# Edits to a nanobody against a helical surface of valine–tRNA ligase

The surface covered by the nanobody consisted of two helical stretches and the short connection between them, with charged side chains surrounding a hydrophobic patch. It belonged to valine–tRNA ligase from Oceanospirillales, and the sequence used may represent a single domain of the enzyme. All structures and binding effects described here were inferred by computation, and none was measured.

Target sequence: MEEKCGLVTKLKDKERKTLSSRKQLIAMEVDIRMTDLKDKEQEVARLHEEVERLEDEIHRISNKLNNEGFVSRVPAAMIEKEQKKRAICQKKQARLKEQLQAIEA

Starting nanobody: QVQLQESGGGLVQAGGSLTLSCAVSGLGFSLDYEGWFRQAPGKEREFVAAIGEDDGETYYTDSVKGRFTISRDNAKNTVFLQMNSLKPEDTAVYYCAALDDYPNGKSGDGFFTDYWGQGTQVTVSS

Structure prediction before any mutation:
Amino acid sequence: MEEKCGLVTKLKDKERKTLSSRKQLIAMEVDIRMTDLKDKEQEVARLHEEVERLEDEIHRISNKLNNEGFVSRVPAAMIEKEQKKRAICQKKQARLKEQLQAIEA
Amino acid sequence: QVQLQESGGGLVQAGGSLTLSCAVSGLGFSLDYEGWFRQAPGKEREFVAAIGEDDGETYYTDSVKGRFTISRDNAKNTVFLQMNSLKPEDTAVYYCAALDDYPNGKSGDGFFTDYWGQGTQVTVSS
């Protein structure tokens, strides 16, 4: 039934027959709009969770790269891998923050 | 606390093989890397090999590439170092090392220097 169905819009214009029918149509429109709001809120919450997870990962990698025990004792290839991992996380986080700005604007 | 128990050291002739094991135990840990360092008398500990917890990627110091293989058995929390084509310059005390992401309930600041075993002696004779 539904949220993506142009049928709901057409029903609004053509279903002005009785007071009881109008109440039912208005209730259906409210339900559809509340579902859309919940879907948007769930997506925003999911994006915020992922941004926070990426922030934690970036912080953990940065701590590792600032640790003398790690940097002075391991091969350059391990340091480069951690630097690449951090860069990937930073790019993903920036993209998600842009998505959040577009949704919340 | 993370606990590390090495085993498998010994005396072997040049060209021989040896397998070191490291049992890792402890409550509430998540490791980034597990690996091996070695220390010859009068020298600083040097990196030998490591394996990444998340991706299983392996790293080796140049002098052991192609001769040593690090692997992990996740079911037993055990890391192995297979040492082939051993040379007298491989003679050292071998230490297992690990990094805990959250040592003592905090985000991990230490790496390899926080968790060491007691070491196992490997002696390669001519």

Residues were numbered sequentially along each chain, without an antibody numbering scheme. A script chose the edits, all in the binder, and each mutant was built on and compared with the baseline, the best design up to that point.

In the starting model, binder Y33, F47, A50 and Y59 surrounded target M78, while binder F111 and F112 lay against target V74. Binder D32, D55 and D101 formed salt bridges with target K64, K81 and R60, respectively.

## 1. Y33F

When Y33F was modeled, the complex with the target was destabilized. In CDR1, the tyrosine had rested against target F70, M78 and E82 and formed a hydrogen bond with E82. Phenylalanine kept the ring contacts but lacked the hydroxyl, which suggested that the bond to the glutamate mattered. The starting design remained the baseline.

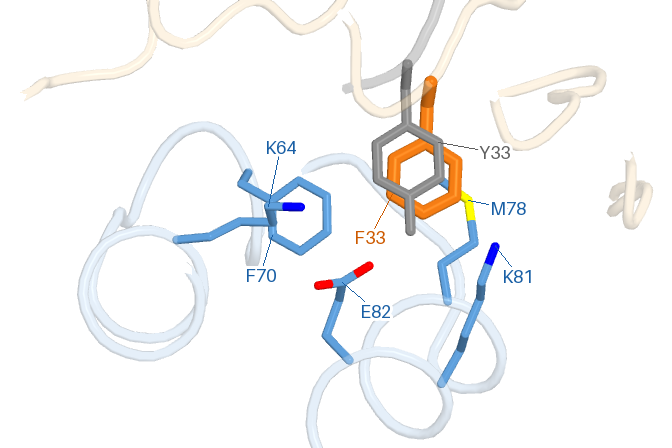
Y33F near target F70, M78 and E82, with the old side chain in gray, the new one in orange and target residues in blue. Each close-up shows one of several predicted models, with close polar atoms joined by dashes; the description keeps to bonds found in a majority of the models.

## 2. Y59V and D109H

Judged against the baseline, the Y59V/D109H mutant had a looser predicted hold on the target. Y59 in CDR2 had covered target A77 and M78, and the backbone of D109 in CDR3 had hydrogen-bonded to target N67. The mutant could not be placed reliably on the target, so its contacts were unknown and neither edit could be singled out. Both were dropped.

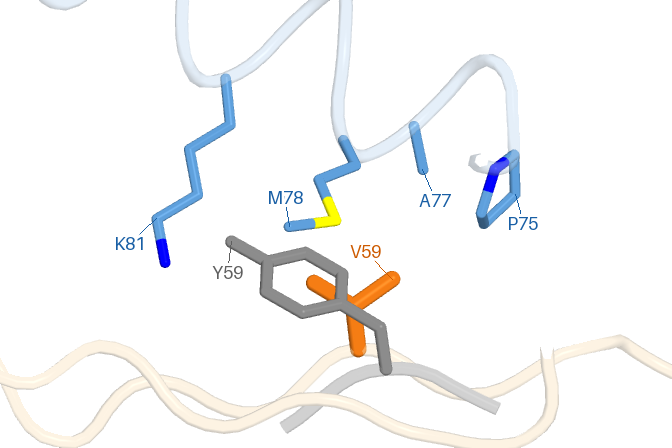
Y59V beside target P75, A77, M78 and K81.

## 3. Y59K and T113L

The pairing of Y59K with T113L amounted to a large downgrade in predicted binding. Y59 had lain over target A77 and M78, and T113 in CDR3 against target R73, but the mutant yielded no dependable binding geometry. Lysine may have been a poor match for a nonpolar patch bordered by target K81, although the leucine could also have been responsible. The baseline was unchanged.

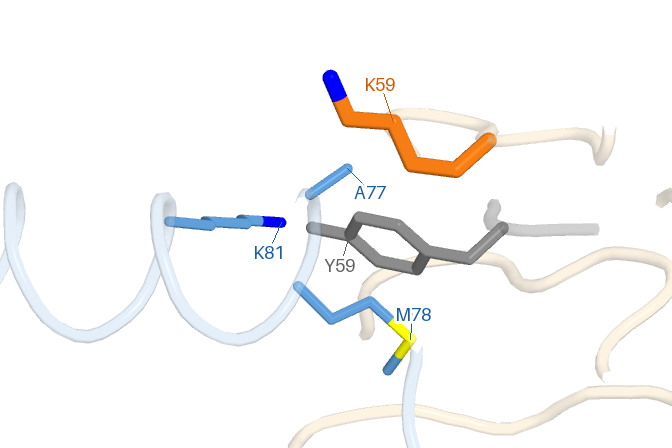
Y59K beside target A77, M78 and K81.

## 4. D114W

As far as predicted binding went, D114W was beneficial. The CDR3 aspartate had made no lasting contact, whereas tryptophan lay against target R73 and V74 and hydrogen-bonded to the backbone of target G69. The binder also repositioned, bringing its F112 against target N63 and K64. An indole offers both a broad nonpolar face and an NH donor, which plausibly suited the exposed backbone and side chains of this connecting segment. The mutant became the baseline.

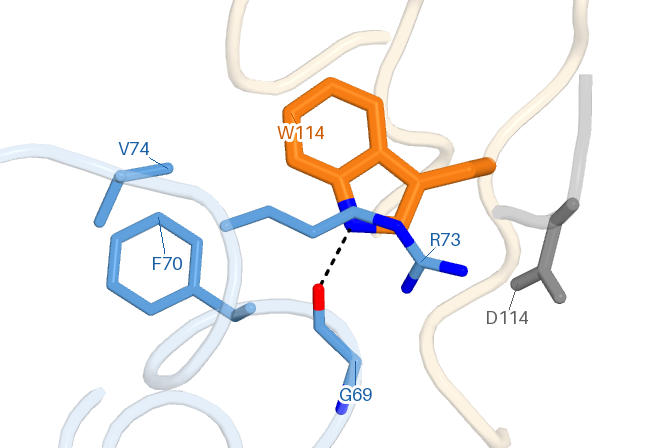
D114W with target G69, F70, R73 and V74.

## 5. A50D and D54Y

Modeling A50D together with D54Y gave a strongly destabilized complex. Both positions were in CDR2, where A50 had touched target M78 and D54 had formed a salt bridge with target K85. No trustworthy arrangement emerged for the mutant. A carboxylate next to the methionine and the loss of an ion pair were both possible costs, and they could not be separated. Neither edit was kept.

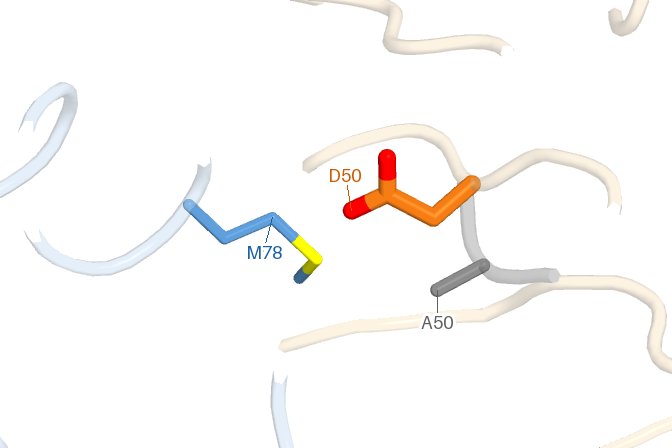
A50D next to target M78.

## 6. Y33N and F112Y

Relative to the baseline, the Y33N/F112Y mutant was predicted to grip the target less firmly. Asparagine at position 33 hydrogen-bonded to target K64 but gave up the tyrosine's contacts with target F70 and M78 and its bond to E82. Y112 retained the phenylalanine's contacts with target N63, K64 and N67 and added hydrogen bonds involving R60 and N67. The new polar contacts apparently did not make up for the loss of Y33, a reading consistent with mutant 1. The pair was discarded.

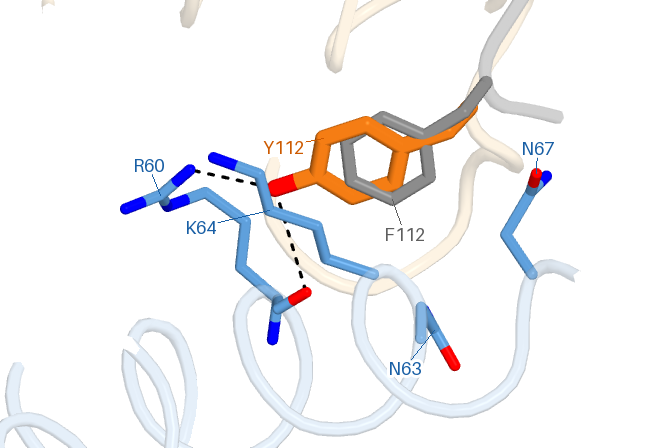
F112Y among target R60, N63, K64 and N67.

## 7. D101E and F112T

D101E with F112T was best regarded as neutral for predicted binding. In CDR3, the longer glutamate still touched target R60 but no longer formed the aspartate's salt bridge. T112 only grazed target N67, where phenylalanine had also reached N63 and K64. The contacts did not explain why these losses were tolerated, and the baseline was retained.

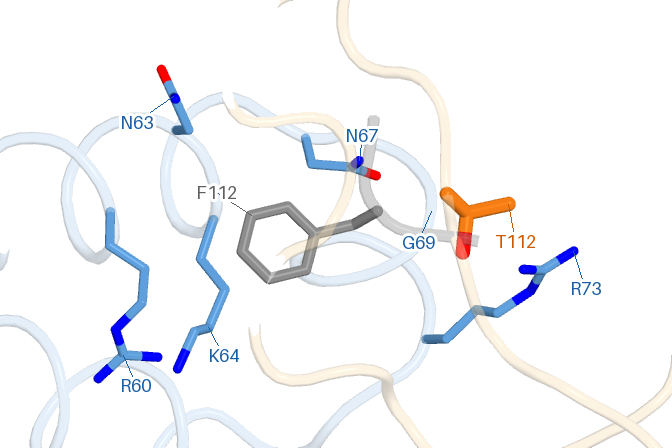
F112T near target R60, N63, K64 and N67.

## 8. A50F and F112Y

For computed binding, the combination of A50F and F112Y was highly detrimental. F50 met target M78, as alanine had done, without finding another partner. Y112 stayed against target N63 and K64 and hydrogen-bonded to the backbone of R60, but left N67. These modest changes did not account for so large a decline. Crowding by the ring at position 50 was one possibility, though F112Y had also been present in an earlier unfavorable mutant. Both edits were rejected.

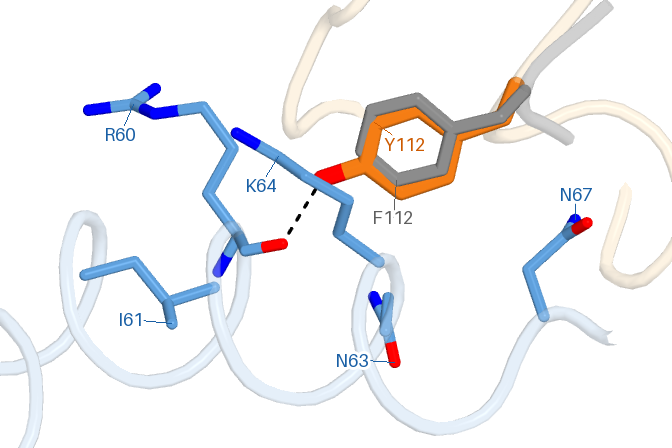
F112Y alongside target R60, I61, N63, K64 and N67.

## 9. L31N and D109A

When L31N and D109A were modeled, the stability of the complex was essentially unaffected. Position 31 in CDR1 had no persistent partner as either residue, and position 109 only brushed target N63 before and after. Binder D101 gained a salt bridge with target K64, without an evident net benefit. Both edited side chains appeared peripheral, and the baseline stood.

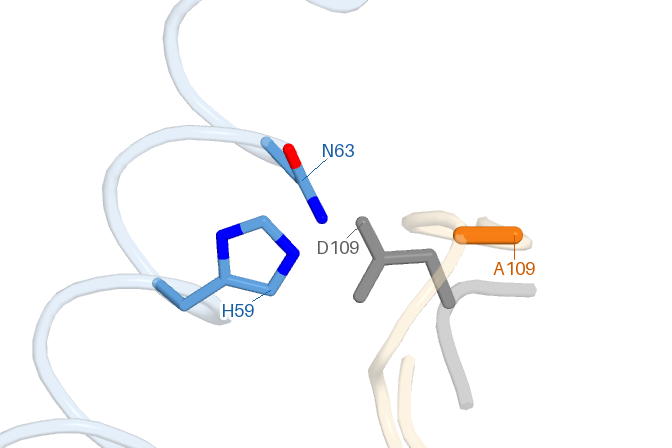
D109A near target H59 and N63.

## 10. Y59V and D109S

Against the baseline, the predicted hold of the Y59V/D109S mutant was neither firmer nor looser. Valine kept contact with target M78 but fell short of A77 and K81, which tyrosine had reached. The backbones of binder S109 and F112 gained hydrogen bonds to target N63 and N67, respectively, and may have offset the smaller side chain. Valine was thus tolerated here, with a different partner edit and baseline from those of mutant 2. Neither edit was carried forward.

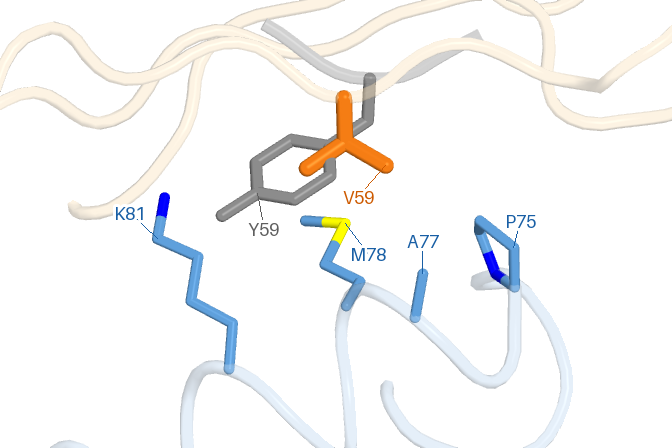
Y59V facing target P75, A77, M78 and K81.

## 11. S30I

S30I counted as a neutral edit for predicted binding. Neither serine nor isoleucine at this CDR1 position engaged the target consistently, although binder F112 picked up a contact with target R60. The added hydrophobic bulk seemingly had nothing to rest on in this arrangement, and it was not adopted.

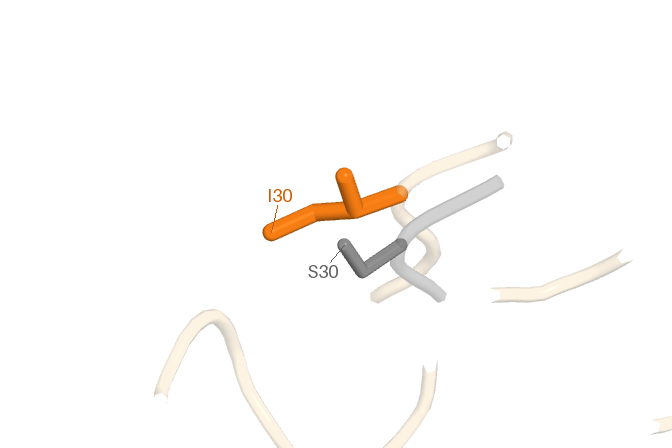
S30I, with no target residue near enough to be drawn.

## 12. A50L and W114M

Where predicted binding was concerned, A50L with W114M was severely detrimental. Leucine reached target V74 as well as M78, but binder F47 lost contact with M78 and binder Y33 with target F70, despite new contacts elsewhere. M114 still touched target R73 but lacked the tryptophan's contact with V74 and hydrogen bond to G69. The larger residue at position 50 may have displaced its aromatic neighbors, while losing the indole probably carried its own cost. The baseline was kept.

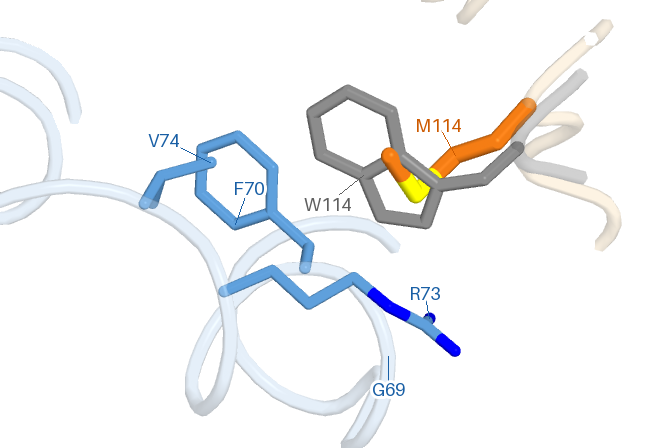
W114M with target G69, F70, R73 and V74.

## 13. G110W and F112T

With G110W and F112T modeled together, the complex was stabilized. The CDR3 glycine had lacked a regular partner, whereas tryptophan spread along the helix over target D56, H59, R60 and N63. T112 gave up target N63 and K64 but touched N67 and bonded to it through the backbone. Binder L99 and D101 both gained contact with target K64, the latter as a salt bridge.

Because F112T had been part of a neutral pair in mutant 7, the new indole surface was the likelier source of the gain. G110W was not tested alone, however, and the smaller threonine may have made room for it. Both edits entered the baseline.

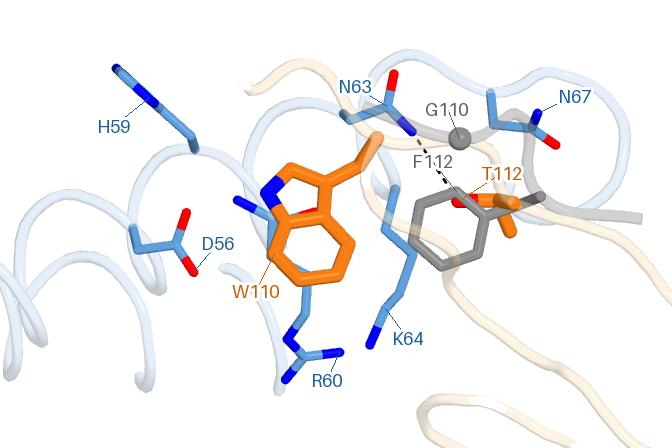
G110W and F112T along target D56, H59, R60, N63, K64 and N67.

## 14. L99D and D101Y

Compared with the baseline, the L99D/D101Y mutant had a weaker computed hold. In CDR3, D99 formed a salt bridge with target K64 but lost the leucine's contact with target F70. Y101 hydrogen-bonded to target E57 and R60 in place of the aspartate's salt bridges with R60 and K64. The binder moved, and its W110 left target D56, H59 and R60 for G69. The new interactions apparently failed to compensate for this rearrangement, and neither edit was retained.

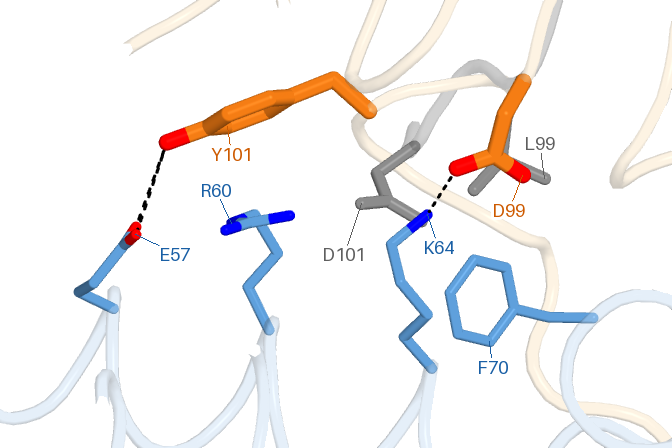
L99D and D101Y near target E57, R60, K64 and F70.

## 15. P103K

P103K represented a downgrade in predicted binding. Neither residue at this CDR3 position made sustained contact with the target, yet the binder settled differently. Its D32 and D101 lost their salt bridges with target R60, while its E44 gained one with target R73. The effect was presumably indirect, since proline may have restrained the loop, or lysine may have been unfavorable near a basic surface. The baseline kept its proline.

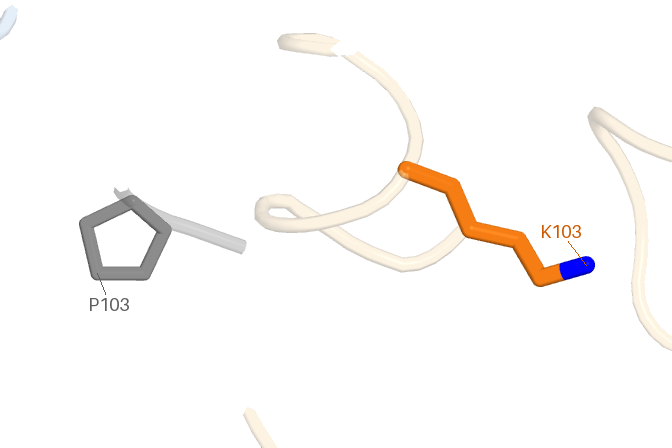
P103K, with the old binder superimposed on the new pose and no target residue close enough to be drawn.

## 16. S30I and Y59F

In terms of predicted binding, S30I with Y59F was beneficial. Serine had only skimmed target R60, whereas isoleucine rested against it. F59 preserved the tyrosine's contacts with target A77, M78 and K81, suggesting that the hydroxyl was dispensable on this largely nonpolar patch. S30I had been neutral in mutant 11, but it had not reached R60 on that earlier baseline, so either edit could have contributed. The pair was carried into the new baseline.

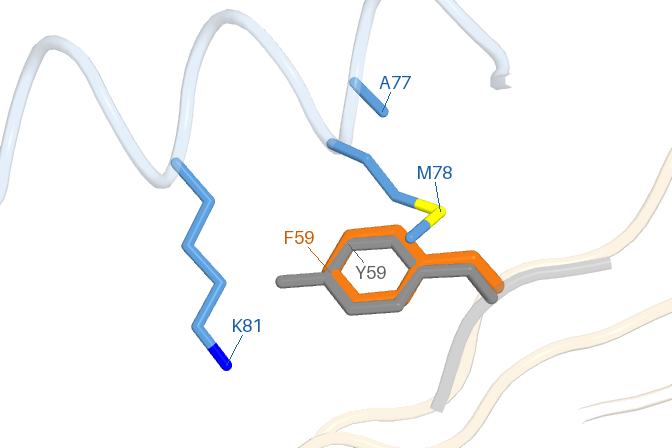
Y59F over target A77, M78 and K81.

## 17. F59W

When F59W was modeled, the complex was about as stable as before. Tryptophan maintained contact with target M78 and K81 but not A77. The larger ring appeared to be accommodated without covering more useful surface, and phenylalanine was retained.

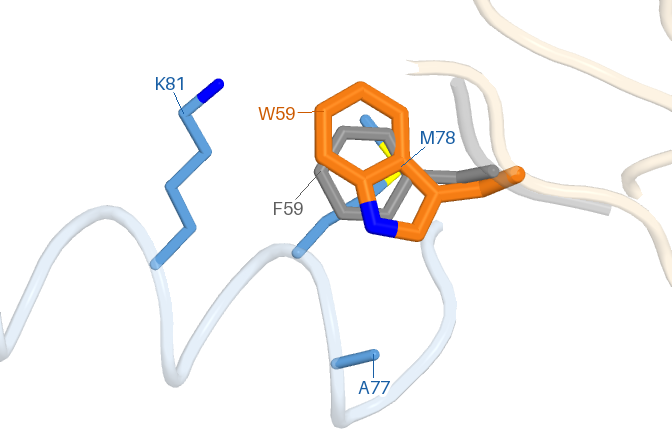
F59W over target A77, M78 and K81.

## 18. E53V

Judged against the baseline, the E53V mutant held the target about equally well in the prediction. Neither glutamate nor valine at this CDR2 position had a stable target partner, which probably explained why removing the charge made little difference. The edit was not kept.

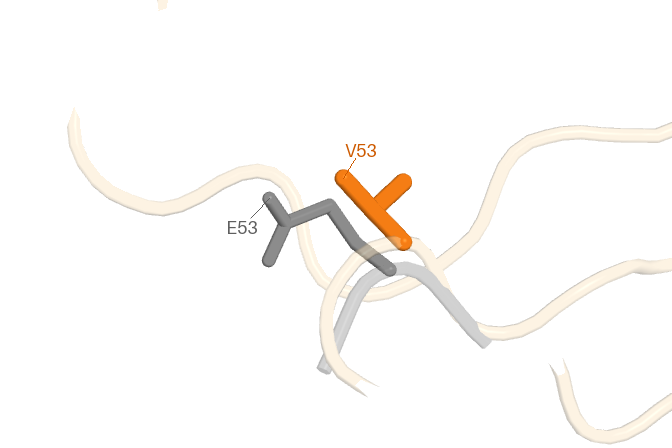
E53V, with no target residue within drawing range.

## The final design

The best design was mutant 16, which carried S30I, Y59F, G110W, F112T and D114W. Its predicted binding was far better than that of the starting nanobody, and its interface was modeled with confidence.

Final nanobody: QVQLQESGGGLVQAGGSLTLSCAVSGLGFILDYEGWFRQAPGKEREFVAAIGEDDGETFYTDSVKGRFTISRDNAKNTVFLQMNSLKPEDTAVYYCAALDDYPNGKSGDWFTTWYWGQGTQVTVSS

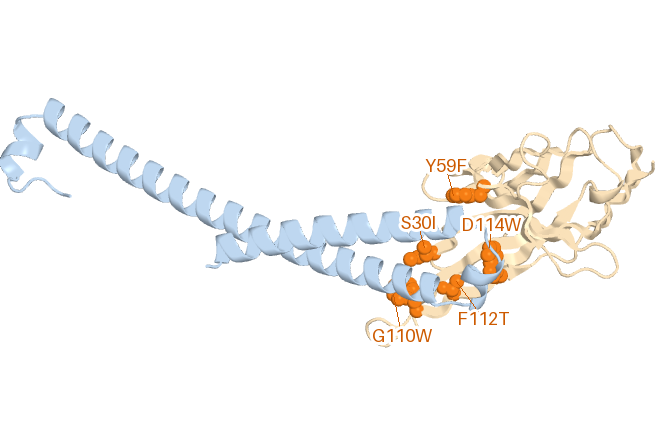
The whole final complex, with the target in pale blue, the binder in pale orange and the side chains that differ from the start as orange spheres.

## What the predictions favored on this target

The predictions favored aromatic side chains around the hydrophobic patch. Binder Y33 covered target F70 and M78 and needed its hydroxyl, apparently for target E82. Binder F47 and F59 also met M78, with position 59 accepting several hydrophobic residues. Alanine appeared the safest choice at position 50, since every mutant with a larger or charged residue there fared far worse, though each carried a second edit.

In CDR3, the models favored tryptophan at position 114, against target G69, R73 and V74, which was the only gain isolated to a single edit. Tryptophan at 110, along target H59, R60 and N63, was favored together with a small threonine at 112. Binder I30 and L99 supplied aliphatic contacts with target R60 and K64, respectively.

Acidic residues complemented the basic rim in the final model, with binder D32 and D101 facing target R60 and K64, and binder D54, D55 and E57 facing target K81, with D54 also reaching K85. Individual salt bridges were not always decisive, and edits at peripheral positions 31 and 53 offered no evident gain. The predictions argued against stripping the ring or hydroxyl from Y33, crowding position 50, giving up W114, replacing L99 and D101 together, or exchanging the loop's P103 for lysine.